Biochemist: A phenylalanine sits in a loop of our target, a bacterial acylphosphatase, offering its ring to a 64-residue minibinder.

The target sequence is: MAAIIARRFLISGRVQGVFFRWFAKERADSLSLKGWVCNLPDGKVEVWAEGEEDKIRELRSHLQQGPPEAYVTSVQETEEEPRRIYTNFSISHFYR

The starting binder is: SEEERLRRIPETAALEKRAAKRFFEVYGLLKSGKVGGEERKRLEKEYQELLELDRKIVEFFYQQ

This is the structural model for those sequences.
Amino acid sequence: MAAIIARRFLISGRVQGVFFRWFAKERADSLSLKGWVCNLPDGKVEVWAEGEEDKIRELRSHLQQGPPEAYVTSVQETEEEPRRIYTNFSISHFYR
Amino acid sequence: SEEERLRRIPETAALEKRAAKRFFEVYGLLKSGKVGGEERKRLEKEYQELLELDRKIVEFFYQQ
Repeated sequence: MAAIIARRFLISGRVQGVFFRWFAKERADSLSLKGWVCNLPDGKVEVWAEGEEDKIRELRSHLQQGPPEAYVTSVQETEEEPRRIYTNFSISHFYR
Repeated sequence: SEEERLRRIPETAALEKRAAKRFFEVYGLLKSGKVGGEERKRLEKEYQELLELDRKIVEFFYQQ
């Protein structure tokens, strides 16, 4: 079994309305990660990522930085079990 | 209404995708230092308009 792990990231700050989800998708795609990103009603952004541990750590670093105009105040990371059902990294536009 | 918002998701998603692509392109051009004068002023205005568009889309879906 490949060393596939899963992480859930909860991103706080000024992170909606700054194209954060598209930034996250571009970075995750470049790292061959699977999962999704969505805006939450409370103004946060949530990311689910599955893949190699070193690539997930790279993604976390990008999420902490954020796109231009974002101001990230925290990135809360939670260990999760890989679901292995995702074939790409997708944007959930407004509903979970 | 919730029904109206749900009906508009595909159209809004397509619009937001195009806007995001252009936003990062404009950002790259502005950061490059290769654009000045009136072209730079136009790109700076477009940059702000694209940010406003994304803010309005977020407000539309989360506004009661």

How do they meet?

Structural biologist: That ring is the target's F19, and both binder helices rest against it. Helix 1 also meets the target's R21, W22 and P68, while helix 2 runs from E69 past G17 to N39, L40, P41 and F94. Every structure here is computed, and outcomes reflect predicted interface scores, not measured affinities.

Biochemist: The first mutant changes the binder's R to K at position 55, E to A at position 59 and Y to F at position 62. How does it fare?

Structural biologist: It ranks higher than the start and becomes the current lead. All three lie on helix 2, where positions 55 and 59 make little or no target contact. Without the hydroxyl, F62 keeps the target's N39, L40 and P41 but loses F94, while binder F61 gains H93. A less polar ring may suit that patch, though no single mutation can take the credit.

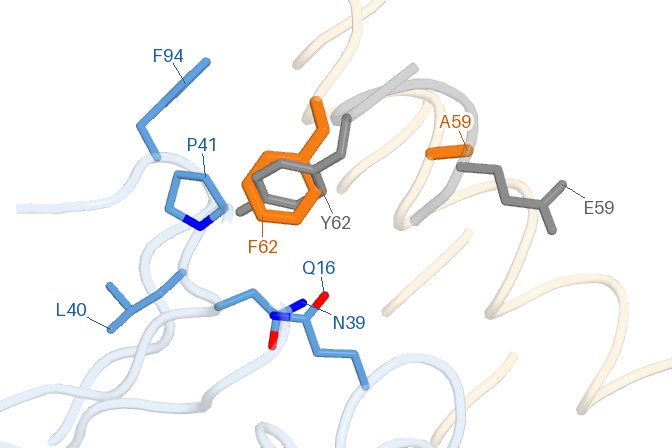
Y to F at position 62 and E to A at position 59, with old side chains gray, new ones orange, and target residues including N39, L40 and P41 blue. Throughout, dashed lines are the polar contacts of just the one model drawn; some don't hold up in repeat predictions, and the text doesn't count them.

Biochemist: What about I to M at position 9, E to R at position 16 and F to R at position 23?

Structural biologist: That mutant ranks far lower, with no reliable docked structure. In the current lead, these helix 1 residues meet the target's F94, R21 and F19, respectively. Binder E16 forms a salt bridge with R21, so an arginine there could bring repulsion, but the three effects cannot be separated.

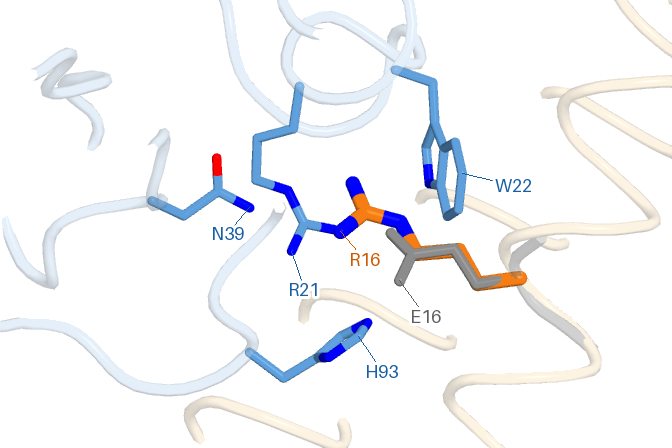
E to R at position 16, overlaid on the earlier pose beside target R21, W22 and H93.

Biochemist: And A to R at position 19, F to L at position 24 and Y to E at position 27?

Structural biologist: Far inferior by the score, and the model cannot place it confidently. Binder A19 and F24 normally lie against the target's F19, and Y27 against P68. Two new charges and a lost ring at position 24 probably suit that nonpolar surface badly.

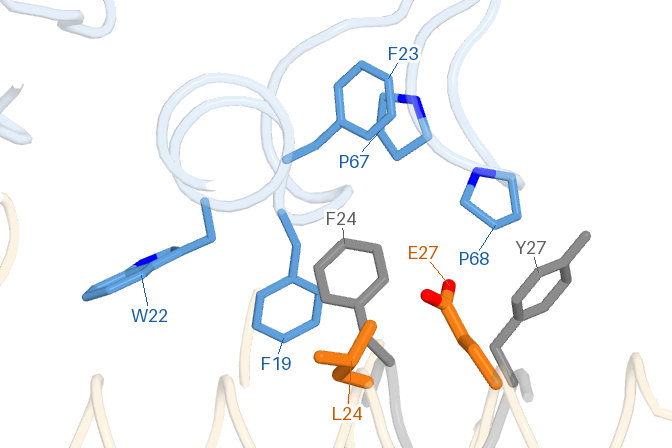
F to L at position 24 and Y to E at position 27, overlaid on the earlier pose near target F19, P67 and P68.

Biochemist: Take A to S at position 13, A to S at position 19 and D to L at position 54.

Structural biologist: This is a much poorer predicted binder, again with an uncertain placement. The alanines faced the target's H93 and F19, and binder D54 hydrogen-bonded to the backbone of V18 and F19. The mutant puts hydroxyls at nonpolar contacts and leucine beside a polar backbone; either could contribute.

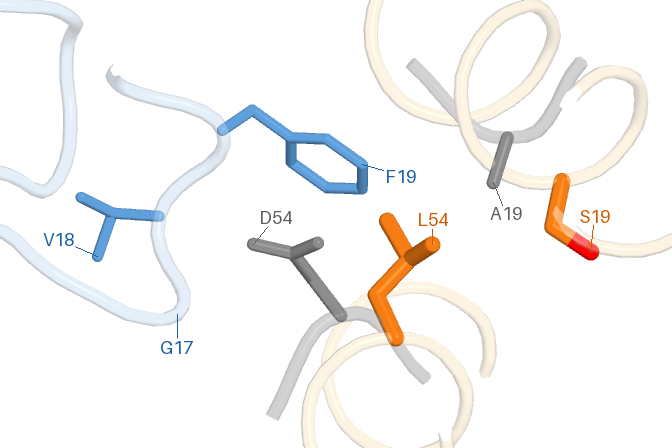
D to L at position 54 and A to S at position 19, overlaid on the earlier pose by target G17, V18 and F19.

Biochemist: What does D to Q at position 54 do alone?

Structural biologist: It ranks higher and becomes the current lead. Q54 still rests on the target's G17 and F19, but the backbone hydrogen bonds disappear, as does binder L50's packing against F19. Those losses do not explain the gain. Perhaps a neutral, polar amide is easier to bury there than a charge.

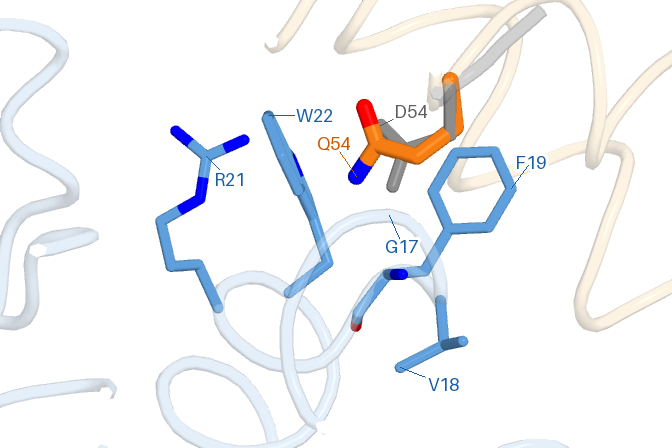
D to Q at position 54, near target G17, V18 and F19.

Biochemist: How about F to V at position 23 of the binder?

Structural biologist: The mutant is far inferior by the score. The phenylalanine reached the target's F19, whereas valine makes no lasting contact. Binder F24 also loses the target's F23, and binder F62 loses Q16. Valine is apparently too short to help enclose F19.

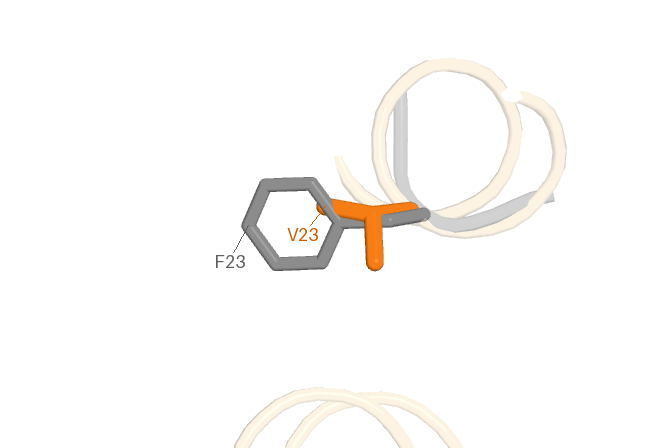
F to V at position 23, with the old binder overlaid on the new pose and no target residue near enough to draw.

Biochemist: And K to R at position 17?

Structural biologist: It ranks about level, so lysine stays. Both long, positive side chains only graze the target's W22 from helix 1.

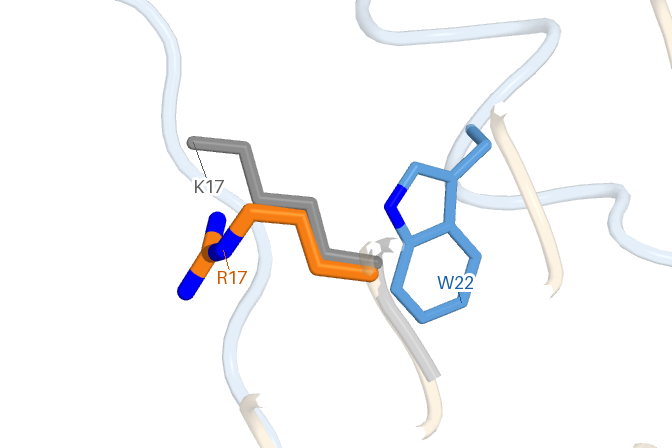
K to R at position 17, beside target W22.

Biochemist: What happens with L to R at position 50?

Structural biologist: It ranks far lower. Either residue merely brushes the target's F19, but the surroundings shift. Binder E16 loses its salt bridge to R21, A19 loses F19, and F24 loses the target's F23. New contacts with the target's G17, V18 and P68 do not compensate. Leucine may help seat the helices in a way that a long, charged side chain cannot.

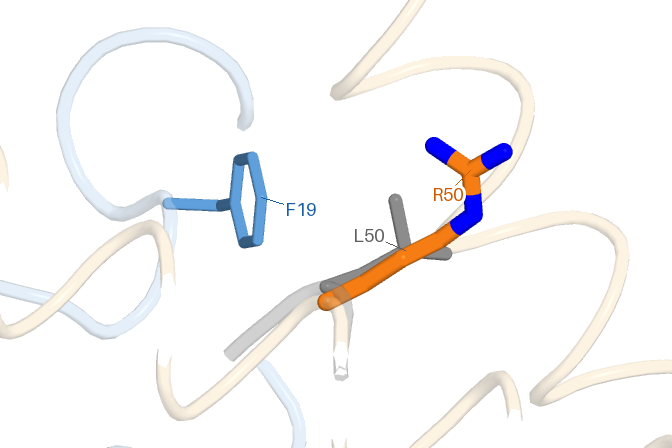
L to R at position 50, near target F19.

Biochemist: Suppose F to L at position 24 comes by itself.

Structural biologist: That makes a much poorer predicted binder. The ring spanned the target's F19, F23 and P67, while leucine only skims E26. Hydrophobicity alone seems insufficient without a broad aromatic face. This mutation could also account for the earlier triple mutant that contained it.

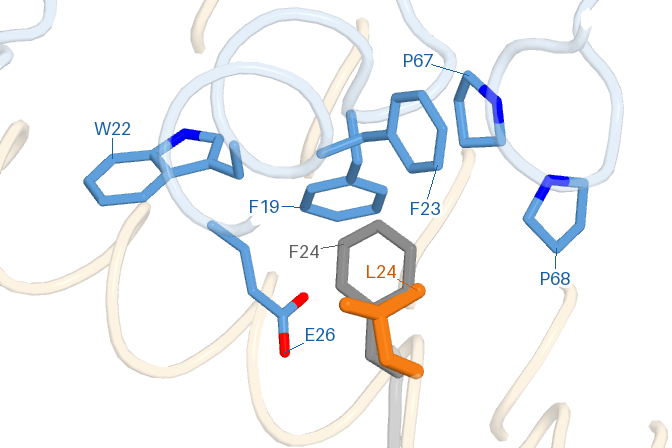
F to L at position 24, among target F19, F23, E26 and P67.

Biochemist: What about Q to Y at position 64?

Structural biologist: The score is essentially unchanged, and glutamine is kept. Neither residue holds a stable target contact from the binder's tail.

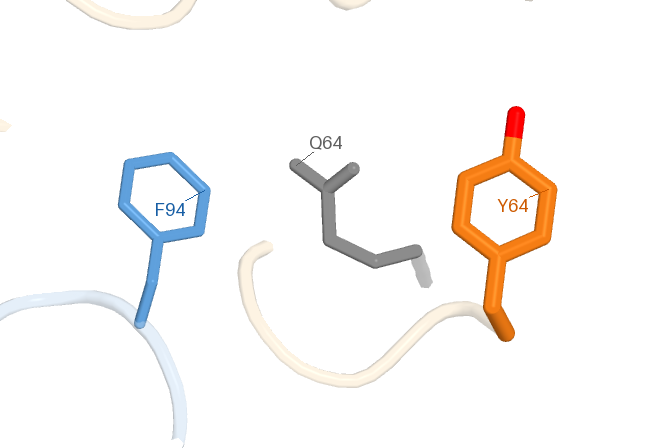
Q to Y at position 64, near target F94.

Biochemist: And A to M at position 20?

Structural biologist: Far inferior by the score. Methionine touches the target's F19 and W22, as alanine did, but binder F24 loses the target's F23. The likely reading is that a methyl group fills this space, and extra bulk pushes helix 1 away.

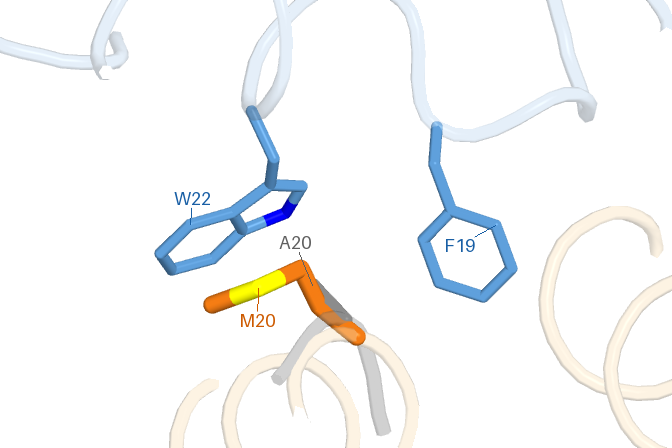
A to M at position 20, against target F19 and W22.

Biochemist: Consider E to Q at position 16, L to F at position 50 and F to L at position 62.

Structural biologist: Together they rank far lower. Binder Q16 keeps the target's W22 but loses the R21 salt bridge and a hydrogen bond to H93. L62 retains only P41, giving up the target's Q16, N39 and L40. F50 still just grazes F19, which binder A19 and L51 no longer pack against. Despite some new contacts elsewhere, several anchors loosen at once, so the blame cannot be assigned.

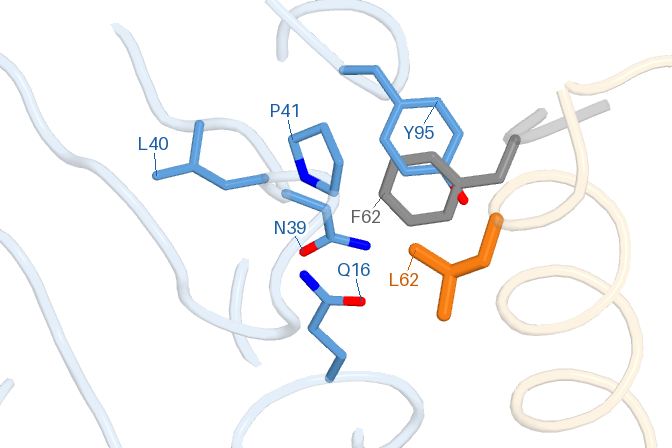
F to L at position 62, near target Q16, N39, L40 and P41.

Biochemist: How does I to F at position 9 compare?

Structural biologist: It is a comparable predicted binder and is not adopted. The ring adds the target's H93 to isoleucine's contact with F94, so an extra contact need not improve the ranking.

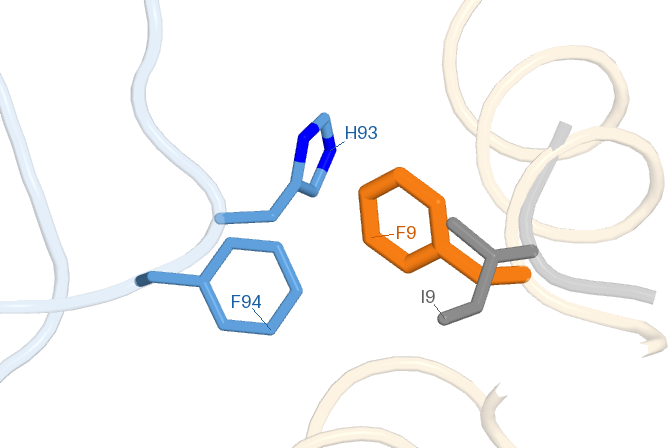
I to F at position 9, beside target H93 and F94.

Biochemist: And F to M at position 62?

Structural biologist: The two rank about equally, and phenylalanine stays. Methionine keeps the target's L40 and P41 while dropping Q16 and N39. A flexible nonpolar chain seems able to stand in for the ring here.

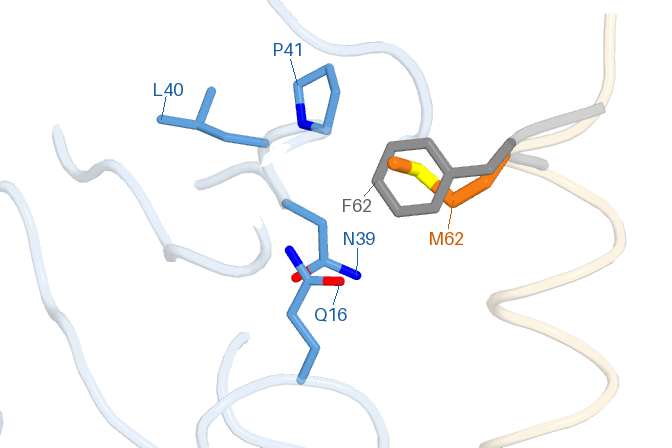
F to M at position 62, near target Q16, N39, L40 and P41.

Biochemist: What of P to A at position 10?

Structural biologist: It is superior by the score and becomes the current lead. Neither residue contacts the target consistently, so direct contacts offer no explanation. Proline lacks the backbone NH that helical hydrogen bonding uses, and alanine may steady helix 1.

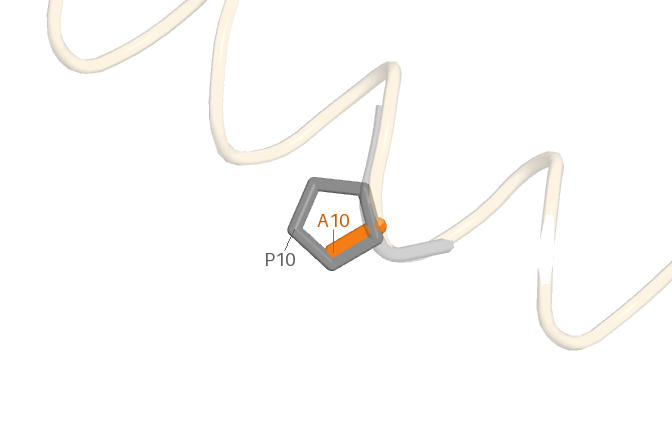
P to A at position 10, with no target residue near enough to draw.

Biochemist: Take F to G at position 24, F to H at position 62 and Q to R at position 64.

Structural biologist: That is a much poorer predicted binder. Glycine gives up the target's F19, F23 and P67. Binder H62 leaves N39, L40 and P41, hydrogen-bonding to the target's Q16 and Y95 instead. R64 touches F94, as Q64 does in the current lead. Given the leucine result, position 24 is a strong suspect, though it is not isolated here.

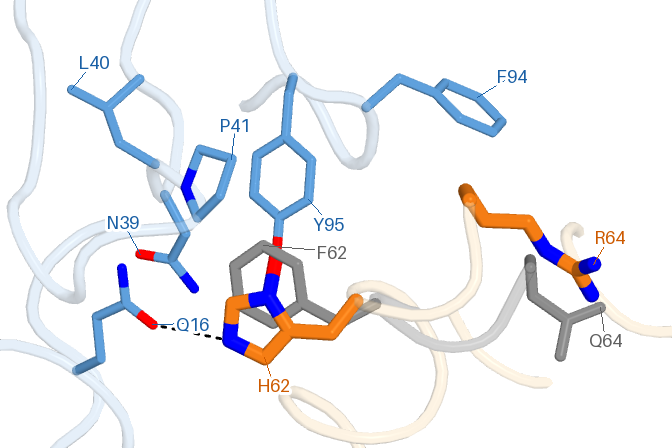
F to H at position 62 and Q to R at position 64, near target Q16, P41, F94 and Y95.

Biochemist: How about K to I at position 17, F to Q at position 61 and Q to M at position 64?

Structural biologist: The mutant ranks lower. I17 preserves the contact with the target's W22, but M64 lets go of F94. Binder Q61 trades ring packing against H93 and F94 for hydrogen bonds to R21 and H93. Those bonds may not repay the lost packing, although all three mutations are candidates.

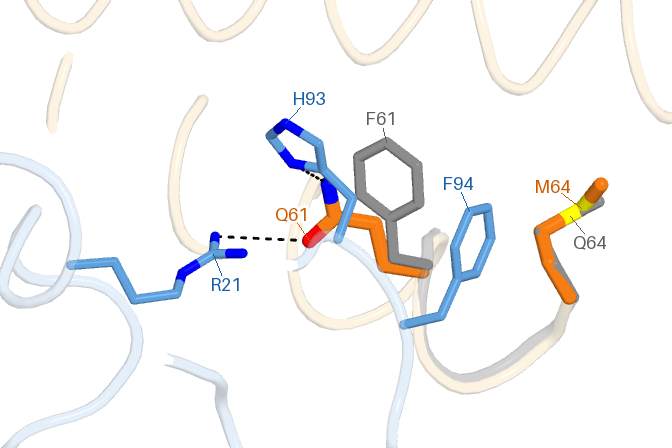
F to Q at position 61 and Q to M at position 64, near target R21, H93 and F94.

Biochemist: And Y to W at position 27?

Structural biologist: By the score it is on a par, so tyrosine remains. Either ring rests on the target's P68, a common pairing of aromatic and proline. Binder F23 also picks up P68, without evident benefit.

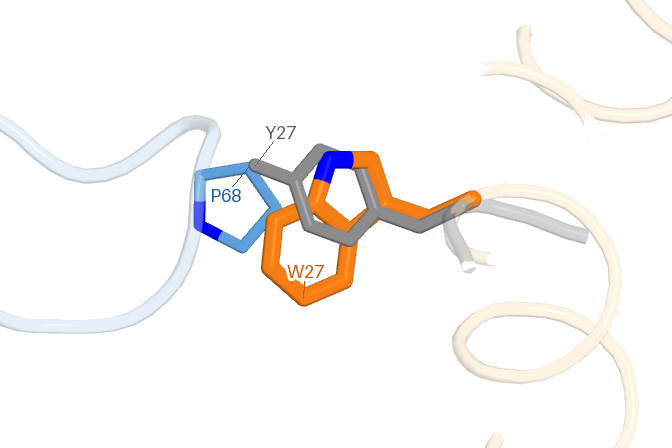
Y to W at position 27, against target P68.

Biochemist: What about K to Y at position 55, F to L at position 61 and Q to Y at position 64?

Structural biologist: It is far inferior by the score. Y55 only brushes the target's G17, where lysine packed. L61 keeps H93 but loses F94, and Y64 loses F94 too. Tyrosine at 64 was neutral in an earlier lead, which points tentatively to positions 55 and 61.

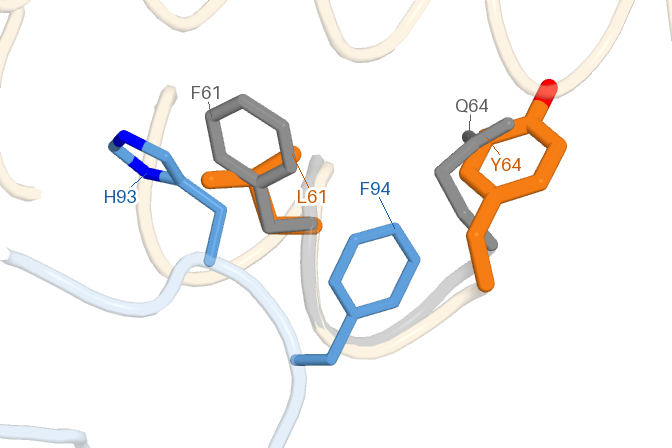
F to L at position 61 and Q to Y at position 64, near target H93 and F94.

Biochemist: Which design comes out best overall?

Structural biologist: The one carrying A10, Q54, K55, A59 and F62. It ranks far higher than the start, with a confidently predicted interface.

Its sequence is: SEEERLRRIAETAALEKRAAKRFFEVYGLLKSGKVGGEERKRLEKEYQELLELQKKIVAFFFQQ

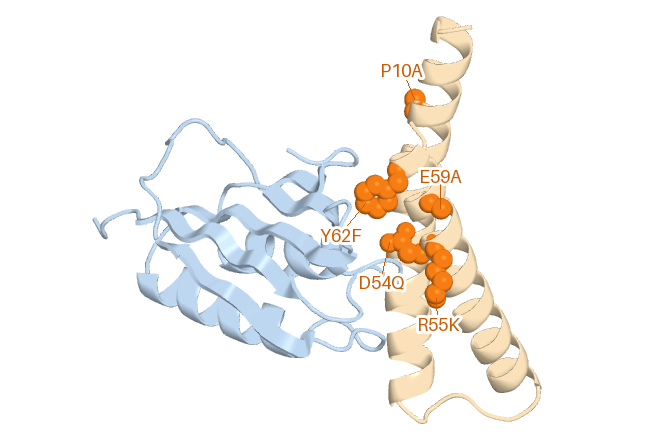
The final complex, with the target pale blue, the binder pale orange, and side chains that differ from the start as orange spheres.

Biochemist: So what does this target want from a binder?

Structural biologist: The predictions favor a close nonpolar enclosure for the target's F19: rings at binder positions 23 and 24, a small alanine at 20, and leucine at 50, with A19 and L51 also lining the site. They prefer glutamine to aspartate at 54, and alanine to proline at 10. Further out, tyrosine or tryptophan at 27 suits the target's P68, and phenylalanine or methionine at 62 suits L40 and P41. Binder Y47 hydrogen-bonds to the target's E69 but was never varied. Combined mutants suggest, less firmly, keeping an acid at 16 for the target's R21 and a ring at 61 for H93 and F94. The predictions argue against shrinking the central rings, crowding position 20, or bringing new charges close to F19.